# Antibody Fv design against a Virgibacillus response regulator

The target is a response regulator from an unclassified Virgibacillus, possibly a single domain of it: MQKKILVVDDQAGIRLLLTDLFTSKGYHVTTATTGKEALDIINTNPFHLIIVDYRLPIFNGTEILDQLHQNEREIPAFLMSGFEESIREEAAQYSQVKAVLTKPFDVEEMVELVKSVIG

The starting Fv, numbered sequentially along each chain: VH: DVQLVESGGGLVQPGGSRKLSCAASGFKVRPYRMHWVRQAPEMGLEWVAYIHGDGGFSYYGDTVKGRFTISRDNPKNTLFLQMTSLRSEDTAMYYCARFTFTSDEDNYGKSYWGQGTSVTVSS VL: NIMLTQSPSSLAVSAGERVTMSCKSTQSLLNEVFDINVLAWYQQKPGQSPKLLIYWGSKRASGVPDRFTGSGSGTDFTLTINSVQPEDLAVYYCHQFFRQSTFGGGTKLEIK

Backbone model:
Amino acid sequence: MQKKILVVDDQAGIRLLLTDLFTSKGYHVTTATTGKEALDIINTNPFHLIIVDYRLPIFNGTEILDQLHQNEREIPAFLMSGFEESIREEAAQYSQVKAVLTKPFDVEEMVELVKSVIG
Amino acid sequence: DVQLVESGGGLVQPGGSRKLSCAASGFKVRPYRMHWVRQAPEMGLEWVAYIHGDGGFSYYGDTVKGRFTISRDNPKNTLFLQMTSLRSEDTAMYYCARFTFTSDEDNYGKSYWGQGTSVTVSS
Amino acid sequence: NIMLTQSPSSLAVSAGERVTMSCKSTQSLLNEVFDINVLAWYQQKPGQSPKLLIYWGSKRASGVPDRFTGSGSGTDFTLTINSVQPEDLAVYYCHQFFRQSTFGGGTKLEIK
């Protein structure tokens, strides 16, 4: 069965890049621009991985992860950031976070990380 | 010169309600995750709830879920805990706290607690 | 839920002595992805609110004397006070926030 990825980022360029990349690798990709949109989508659709920007409008990406945990919908997650070290210690508090992705992305590394988590 | 000051405690009967306040000074609460922690007499610490900085989401300990509501008033720099359906086991000192393990370098490795406000649930 | 068990429940020592106390978790608190233990130690002096001593298992909080040392990883953690001072009379709690936040039952330190 095709694996499903949700990408949450308010920057259209990032959403397009990751959609093109992972669709080309055989994944189904859905995007969201806000944390509320992402939670609404997850509430009605299953996903195998969420890739979420740490800095979103209104609230940061870890708020999404807290809500998923609280609603018993814990999904493996990657957090995207430009400052891996500063977000790394915060991310460590969330067991569903499997990686922090530093912008600009290493495309080959990202594909390998996704494959290692969801196949 | 960070301070957190809790208020609103007191004696309340079982089944009753009580709203606690936490007034912050020396920093703006808005960007920070804020917590309530309680301590029953002669007992250890029990985490109660937290609320995210923009007030969108909150999370509760199992013993209070469904009965307590955490909220905030960012313009007034104040955090609240609305307690309902109170039980004798809710008798405790209630602390407001900021557990600051964030990327904000000025607050890295720091934690702030108020002095507490006492709630007694008794017939 | 992750449960934390502290031992001993209490102890009494003379000033200048070395003290160790234990915190054991029912599940690993090590986030292996980031190599970070999601555990803190707090000091609560009589009549006072808790004060952070150690975070991430071993990092000393701001303003904490270097006689306080956190060590351990995974499920077993230790707080050490190298040369106990009279002002160290307190209850010491470990605190995990890897999942649902929980506190240990505390270790009461008394000075003879």
């Amino acid at each position: 069965m095709q694996k499903k990825i949700l990408v949450v980022d308010d920057q259209a360029g990032i959403r397009l890049l990751l959609t093109d990349l992972f669709t080309s690798k055989g994944y189904h990709v859905t995007t969201a621009t806000t944390g509320k949109e992402a939670l609404d989508i997850i509430n009605t659709n299953p996903f195998h991985l969420i890739i979420v920007d740490y800095r979103l409008p209104i609230f940061n990406g870890t708020e999404i992860l807290d809500q998923l945990h609280q609603n018993e919908r814990e999904i493996p997650a990657f957090l995207m950031s430009g400052f891996e070290e500063s977000i790394r210690e915060e991310a460590a508090q969330y067991s569903q976070v499997k990686a922090v992705l530093t912008k600009p992305f290493d495309v080959e590394e990202m594909v390998e990380l996704v494959k290692s988590v969801i196949g | 010169d960070v301070q957190l000051v809790e208020s609103g405690g007191g004696l309340v009967q079982p089944g009753g309600s009580r709203k606690l306040s936490c007034a912050a000074s020396g920093f703006k609460v808005r960007p920070y995750r804020m917590h309530w922690v309680r301590q029953a007499p002669e007992m250890g610490l029990e985490w109660v709830a937290y609320i995210h900085g923009d007030g969108g989401f909150s999370y509760y300990g199992d013993t209070v879920k469904g009965r307590f509501t955490i909220s905030r008033d960012n313009p007034k720099n104040t955090l609240f805990l609305q307690m309902t359906s109170l039980r004798s086991e809710d008798t405790a000192m209630y602390y407001c706290a900021r557990f600051t393990f964030t990327s904000d370098e000025d607050n890295y490795g720091k934690s702030y607690w108020g002095q507490g406000t006492s709630v007694t649930v008794s017939s | 839920n992750i449960m934390l068990t502290q031992s001993p429940s209490s102890l009494a020592v003379s000033a200048g002595e070395r003290v160790t106390m234990s915190c054991k978790s029912t599940q690993s608190l090590l986030n292996e992805v980031f190599d970070i233990n999601v555990l803190a130690w707090y000091q609560q002096k009589p009549g006072q609110s808790p004060k952070l001593l150690i975070y991430w298992g071993s990092k000393r909080a701001s303003g904490v004397p270097d006689r306080f040392t956190g060590s351990g990883s995974g499920t077993d953690f230790t707080l050490t006070i190298n040369s106990v001072q009279p002002e160290d009379l307190a209850v010491y709690y470990c605190h995990q926030f890897f999942r649902q936040s929980t506190f240990g039952g505390g270790t009461k330190l008394e000075i003879k």

Nothing here is measured: all structures and effects on binding are model predictions.

## CDR-H2 and CDR-L1

In trial 1, heavy-chain Y59R with light-chain F34Y is expected to lower affinity sharply. Heavy-chain Tyr59 originally rests against target Gln70, while light-chain Phe34 lies among target Arg88, Ala91, Ala92, Val97, Ala99 and Val100. That largely nonpolar patch may not suit an added hydroxyl, but the mutant cannot be placed reliably on the target, and either mutation could be responsible.

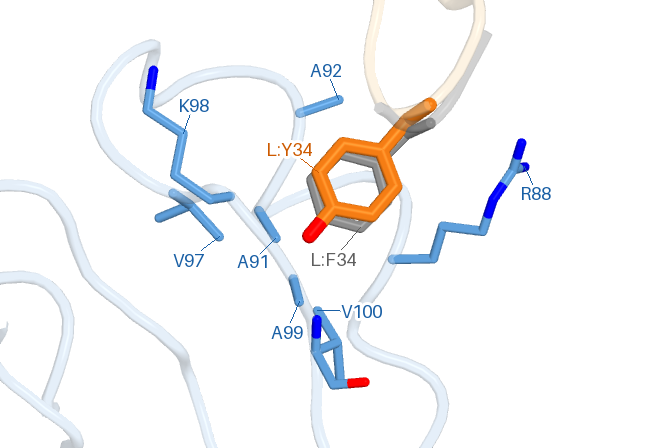
Light-chain F34Y near target Arg88, Ala91, Ala92 and Val100, with the old side chain gray, the new one orange and target residues blue. Throughout, dashed lines are the polar contacts of just the one model drawn; the text follows the consensus of the predictions, so the two can differ.

For trial 2, light-chain D35G, the predicted binding verdict is neutral. Neither residue at this CDR-L1 position keeps in contact with the target, so the acid appears dispensable. The parent sequence, the best design so far, stays unchanged.

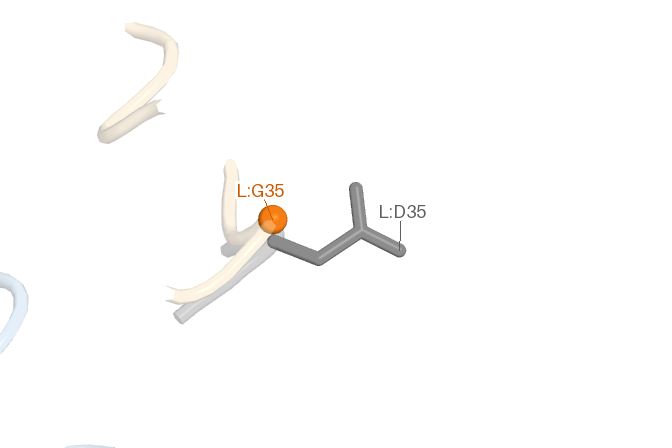
Light-chain D35G, with no target residue close enough to draw.

## The heavy-chain loops

Under heavy-chain T102K in trial 3, predicted affinity moves upward. Thr102 in CDR-H3 has no lasting contact, whereas the longer lysine just reaches target Tyr54 and Glu90. Attraction to the glutamate may help, though such faint contact is only a partial explanation. T102K joins the parent sequence.

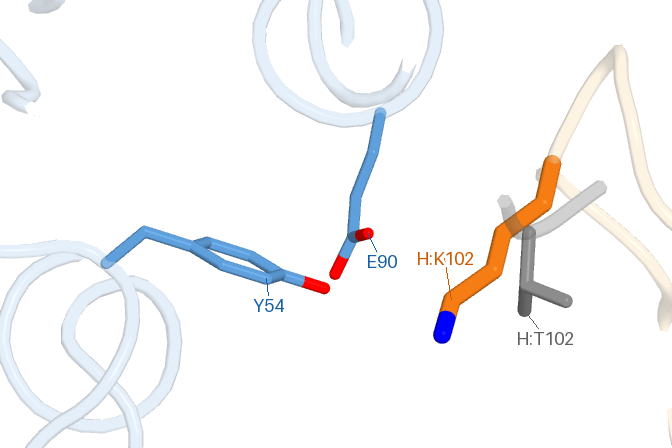
Heavy-chain T102K beside target Tyr54 and Glu90.

In trial 4, heavy-chain F57Y is expected to leave affinity intact. Phe57 in CDR-H2 touches target Leu39, Phe59, Glu63 and Gln67, and tyrosine keeps only Gln67. New contacts from heavy-chain Ser103 and Tyr108 to target Ser86 and Glu89, respectively, may offset the loss. The mutation is not kept.

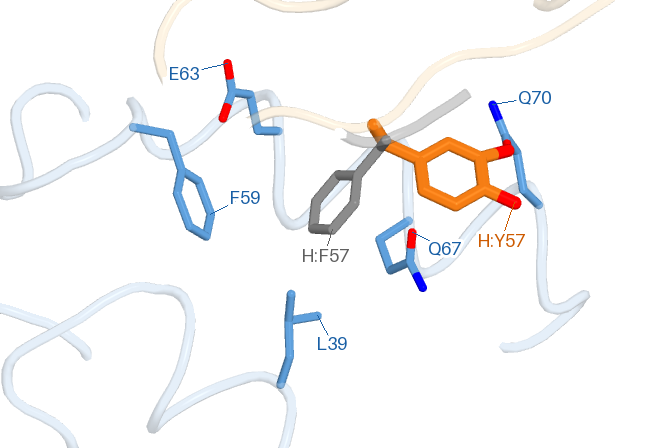
Heavy-chain F57Y near target Leu39, Phe59, Glu63 and Gln67.

## The light-chain loops and CDR-H3

Looking at light-chain V38I in trial 5, the computed verdict on binding is neutral. The extra carbon turns a glancing CDR-L1 contact with target Ala92 and Gln93 into firmer packing, but light-chain Trp56 loses Gln93. One contact seems to replace another, and the parent sequence keeps valine.

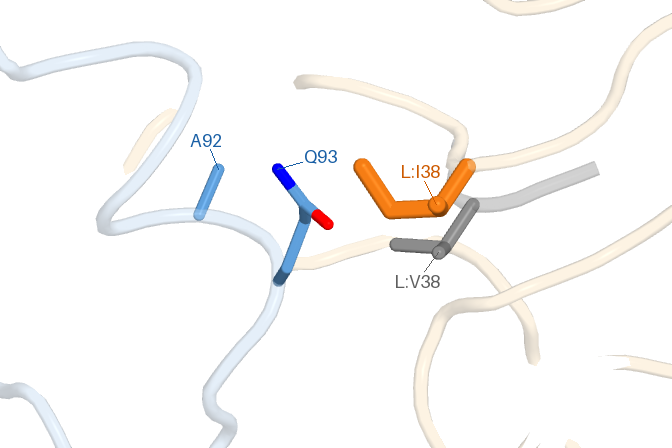
Light-chain V38I beside target Ala92 and Gln93.

Under trial 6, heavy-chain D104L with light-chain R99K, modelled affinity hardly moves. Arg99 in CDR-L3 bonds to the backbone of target His69 and forms a salt bridge with target Glu74, while lysine holds neither. The binder shifts, heavy-chain Arg33 picks up Glu74, and heavy-chain Leu104 meets target Tyr54 where aspartate had no steady partner. Gains and losses appear to balance, and neither mutation is kept.

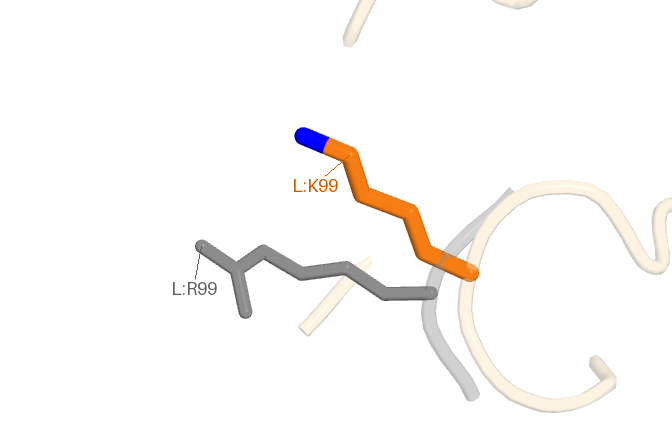
Light-chain R99K, with the old binder overlaid on the new pose and no target residue near enough to draw.

## CDR-H2 and the target helix around Asp66

In trial 7, heavy-chain H52Q/F101S/K102Y is expected to lower affinity greatly. In the parent sequence, His52 sits against target Glu63 and hydrogen-bonds to Asp66. In CDR-H3, Phe101 grazes target Glu90 and Gln93, and Lys102 grazes target Tyr54 and Glu90. Losing a ring and a positive charge near Glu90 could be costly, but with no dependable model of the mutant complex, the cause stays open.

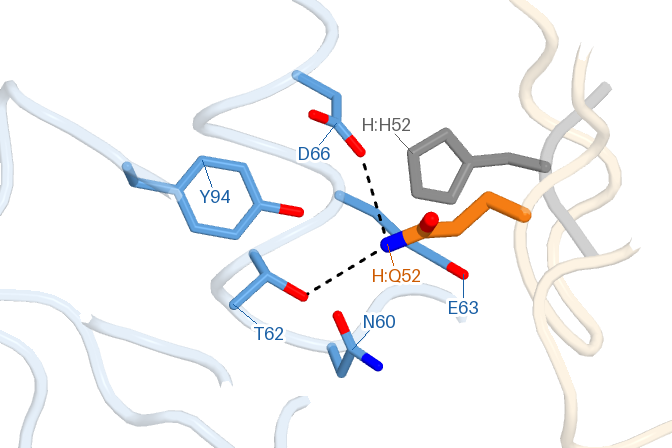
Heavy-chain H52Q near target Thr62, Glu63 and Asp66.

For trial 8, heavy-chain Y50L/S103E with light-chain F34Y, the predicted binding verdict is strongly unfavorable. Leucine cannot make the hydrogen bonds from heavy-chain Tyr50 to target Asp66 and Gln70, and glutamate adds charge where Ser103 has no steady contact. Again no trustworthy binding geometry emerges. F34Y is shared with trial 1, which casts suspicion on a hydroxyl in the nonpolar patch without isolating it.

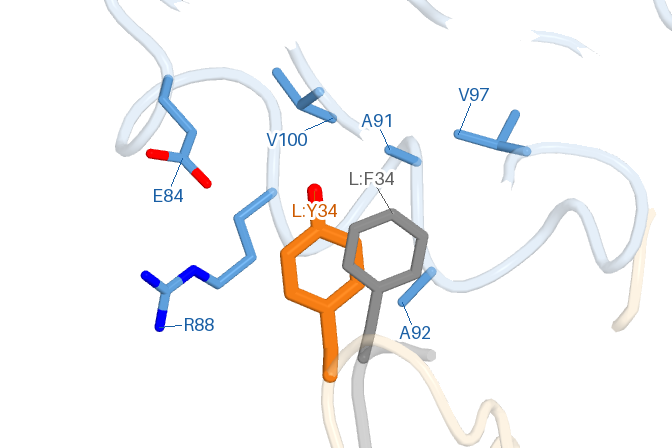
Light-chain F34Y near target Arg88, Ala91, Ala92, Val97 and Val100.

Under heavy-chain H52R with light-chain I36L in trial 9, predicted affinity moves upward. Histidine reaches only target Glu63 and Asp66. Arginine forms salt bridges with both and with Glu90, and hydrogen-bonds to target Thr62 and Tyr94. Its long, positively charged side chain is a natural match for this acidic cluster. Light-chain Leu36 keeps target Ala92 and trades Glu89 for Arg88. The arginine is the likelier contributor, though the pair is tested together, and both enter the parent sequence.

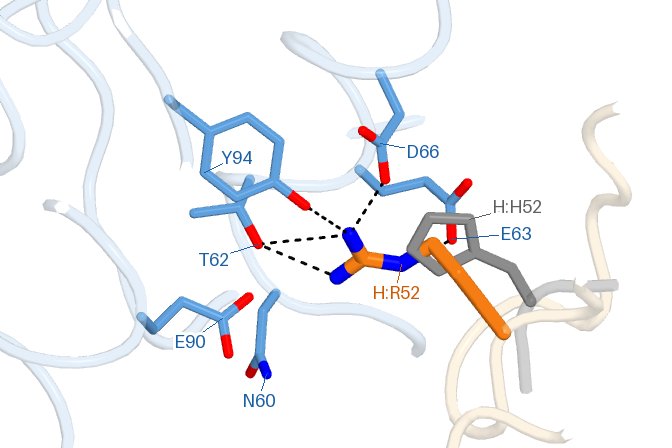
Heavy-chain H52R among target Thr62, Glu63, Asp66, Glu90 and Tyr94.

In trial 10, heavy-chain F57Y, now alongside Arg52, is expected to leave affinity about where it is. Tyrosine retains the ring's contacts with target Phe59 and Glu63 and adds a hydrogen bond to Glu63 through its backbone. Heavy-chain Asp54, however, lets go of target Phe59 and Asn60. Phenylalanine stays.

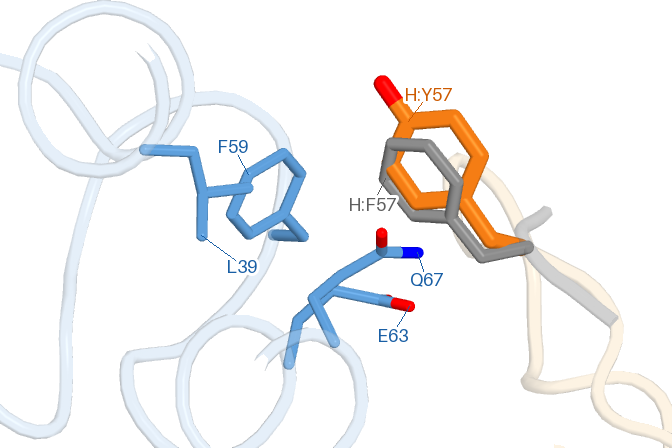
Heavy-chain F57Y near target Phe59 and Glu63.

Looking at heavy-chain R52T in trial 11, the computed binding verdict is unfavorable. Threonine still touches target Glu63 and Asp66, but the arginine's salt bridges and hydrogen bonds vanish. New bonds from the neighboring heavy-chain backbone to Glu63 apparently cannot compensate. This lone mutation supports the value of reach and charge here, and Arg52 stays.

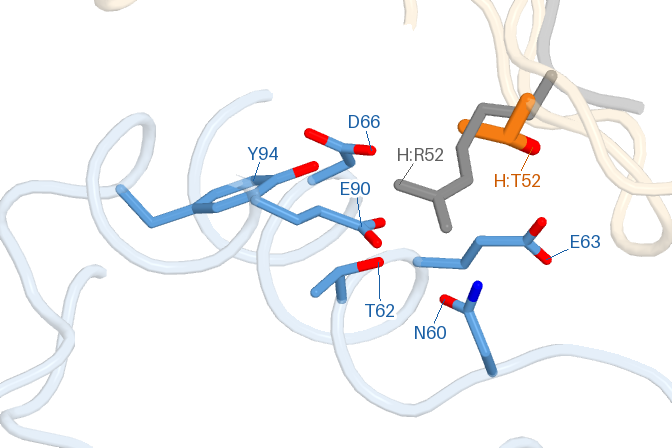
Heavy-chain R52T near target Thr62, Glu63, Asp66, Glu90 and Tyr94.

Under heavy-chain Y59K with light-chain F97I in trial 12, modelled affinity moves downward. Heavy-chain Tyr59 hydrogen-bonds to target Glu63 and Gln67 and lies against Asp66 and Gln70, whereas lysine pairs with target Glu72. Light-chain Phe97 rests on target Gln93, but isoleucine only brushes His69. The binder shifts, and heavy-chain Arg33 and Tyr50 lose their hydrogen bonds to target Tyr94 and Asp66, respectively. The new salt bridge seems a poor exchange, and both mutations are dropped.

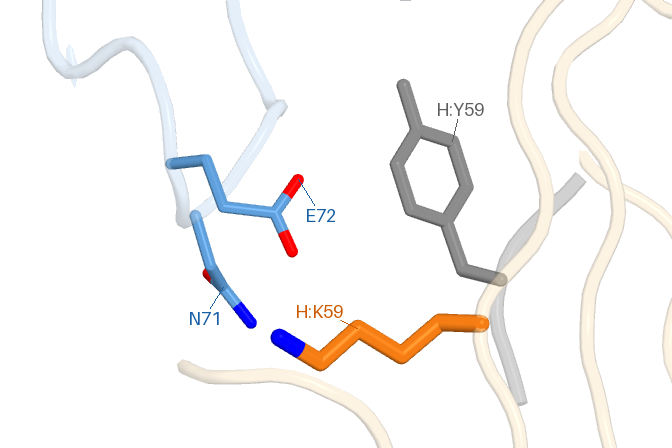
Heavy-chain Y59K near target Asn71 and Glu72, with the old binder overlaid on the new pose.

## The target loop around Tyr94 and its flanking helices

In trial 13, heavy-chain R30S with light-chain N31Q/R99Q is expected to raise affinity. Light-chain Asn31 bonds to the backbone of target Ala92, while the longer glutamine reaches the backbone of Tyr94 and Val97. Light-chain Gln99 gives up the arginine's bonds to target His69, Glu74 and Ser95, but bonds to Gln96 and the Leu65 backbone and stays against His69 and Tyr94.

Neutral amides suit exposed backbone because they both donate and accept hydrogen bonds. Heavy-chain position 30 has no steady contact either way. The credit cannot be divided, and all three mutations join the parent sequence.

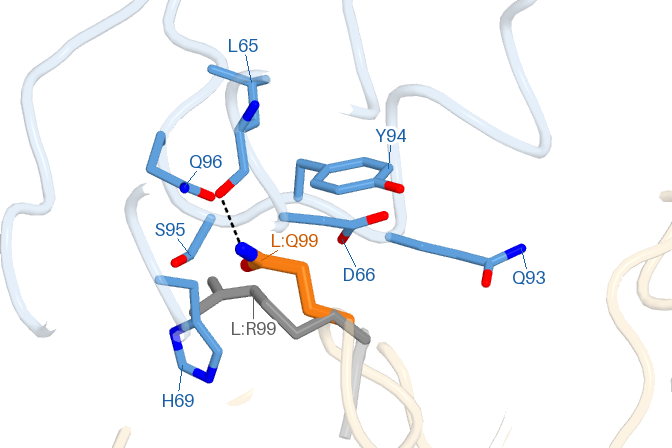
Light-chain R99Q among target Leu65, His69, Gln93, Tyr94 and Gln96.

For trial 14, heavy-chain Y50L/D104G, the predicted binding verdict is neutral. Leu50 loses the tyrosine's hydrogen bond to target Asp66, and heavy-chain Arg33 loses its salt bridge there, but heavy-chain Tyr59 now bonds to that aspartate. Position 104 stays clear of the target. Tyr50 thus looks replaceable in this setting, perhaps because a neighbor covers for it. Neither mutation is kept.

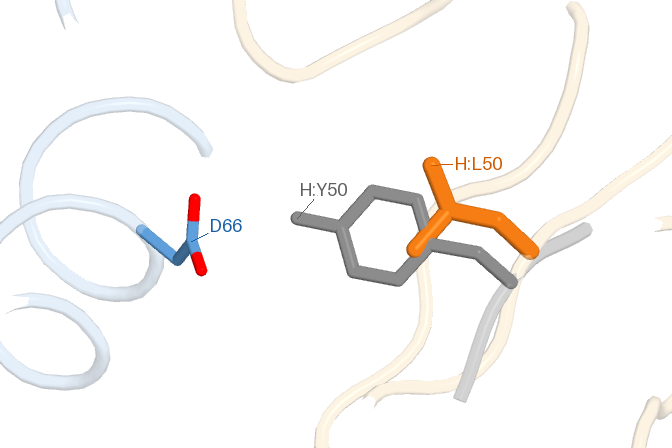
Heavy-chain Y50L beside target Asp66.

Under heavy-chain D54T/Y59F with light-chain Q31L in trial 15, computed affinity moves steeply downward. Heavy-chain Thr54 loses the aspartate's contact with target Phe59 and hydrogen bonds to Asn60, although it removes a negative charge near target Glu63. Heavy-chain Phe59 keeps the tyrosine's contacts with target His69 and Gln70. Light-chain Leu31 touches target Ala92 and Ser95 but cannot bond to the Tyr94 and Val97 backbone. The lost hydrogen bonds plausibly explain the drop, and the parent sequence stands.

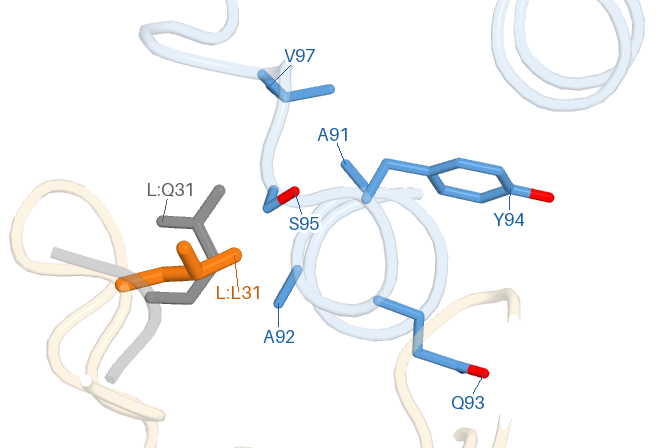
Light-chain Q31L near target Ala92, Tyr94, Ser95 and Val97.

In trial 16, heavy-chain T100L/D104Y with light-chain L36F is expected to lower affinity. Heavy-chain position 100 swaps a faint contact with target Glu89 for one with Gln93, and the previously unengaged position 104 reaches target Glu85 and Ser86. Light-chain Phe36 presses against target Glu89 and Ala92, where leucine only skims Arg88 and Ala92. These added contacts do not explain the decline, and none of the mutations is kept.

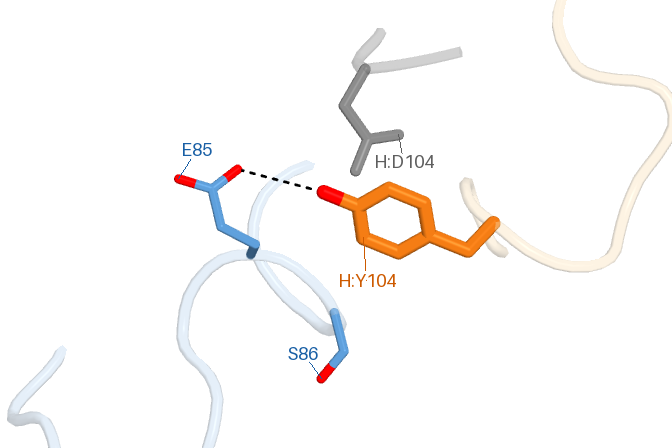
Heavy-chain D104Y near target Glu85 and Ser86, with the old binder overlaid on the new pose.

Looking at heavy-chain F57N in trial 17, the predicted binding verdict is neutral. Phenylalanine lies along target Glu63, Asp66, Gln67 and Gln70. Asparagine keeps only Glu63 but hydrogen-bonds to it, as heavy-chain Tyr59 now does too. Polar bonds appear able to stand in for the ring, and the parent sequence is unchanged.

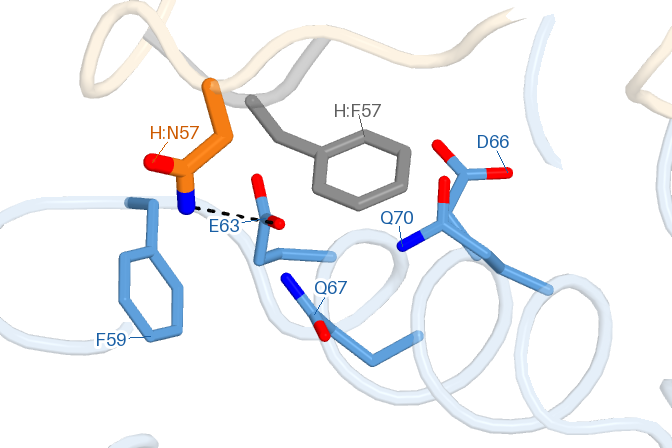
Heavy-chain F57N near target Glu63, Asp66, Gln67 and Gln70.

## The whole interface

The best design comes from trial 13 and carries heavy-chain R30S/H52R/T102K and light-chain N31Q/I36L/R99Q. It is predicted to bind far better than the starting Fv, with a confidently modelled interface.

Its sequence: VH: DVQLVESGGGLVQPGGSRKLSCAASGFKVSPYRMHWVRQAPEMGLEWVAYIRGDGGFSYYGDTVKGRFTISRDNPKNTLFLQMTSLRSEDTAMYYCARFTFKSDEDNYGKSYWGQGTSVTVSS VL: NIMLTQSPSSLAVSAGERVTMSCKSTQSLLQEVFDLNVLAWYQQKPGQSPKLLIYWGSKRASGVPDRFTGSGSGTDFTLTINSVQPEDLAVYYCHQFFQQSTFGGGTKLEIK

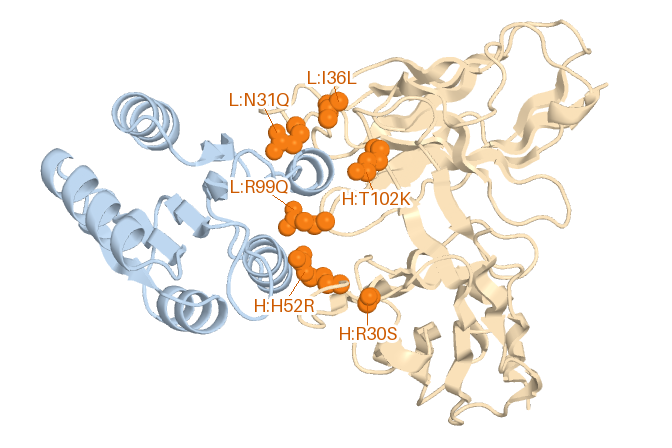
The final complex, with the target pale blue, the binder pale orange and side chains that differ from the start as orange spheres.

The predictions favor positive charge facing target Glu63, Asp66 and Glu90. Arginine at heavy-chain 52 is the best-supported choice, with heavy-chain Arg33 also pairing with Asp66 and lysine preferred to threonine at heavy-chain 102. Around the target's Tyr94 loop, they favor side chains that hydrogen-bond to backbone, namely the glutamines at light-chain 31 and 99. Heavy-chain Asp54 similarly holds target Asn60.

Aromatic rings supply much of the remaining interface: light-chain Phe34 on the patch around target Ala91 and Val100, light-chain Trp56, Phe97 and Phe98 along target Glu89 to Ser95, and heavy-chain Tyr59 against target His69 and Gln70. Heavy-chain 57 tolerates phenylalanine, tyrosine or asparagine.

The predictions argue against a short, neutral threonine at heavy-chain 52. They also disfavor tyrosine at light-chain 34, replacing heavy-chain Tyr59, removing the hydrogen-bonding groups at heavy-chain 54 and light-chain 31, and adding bulk at several edge positions at once, although these warnings all come from combined mutations.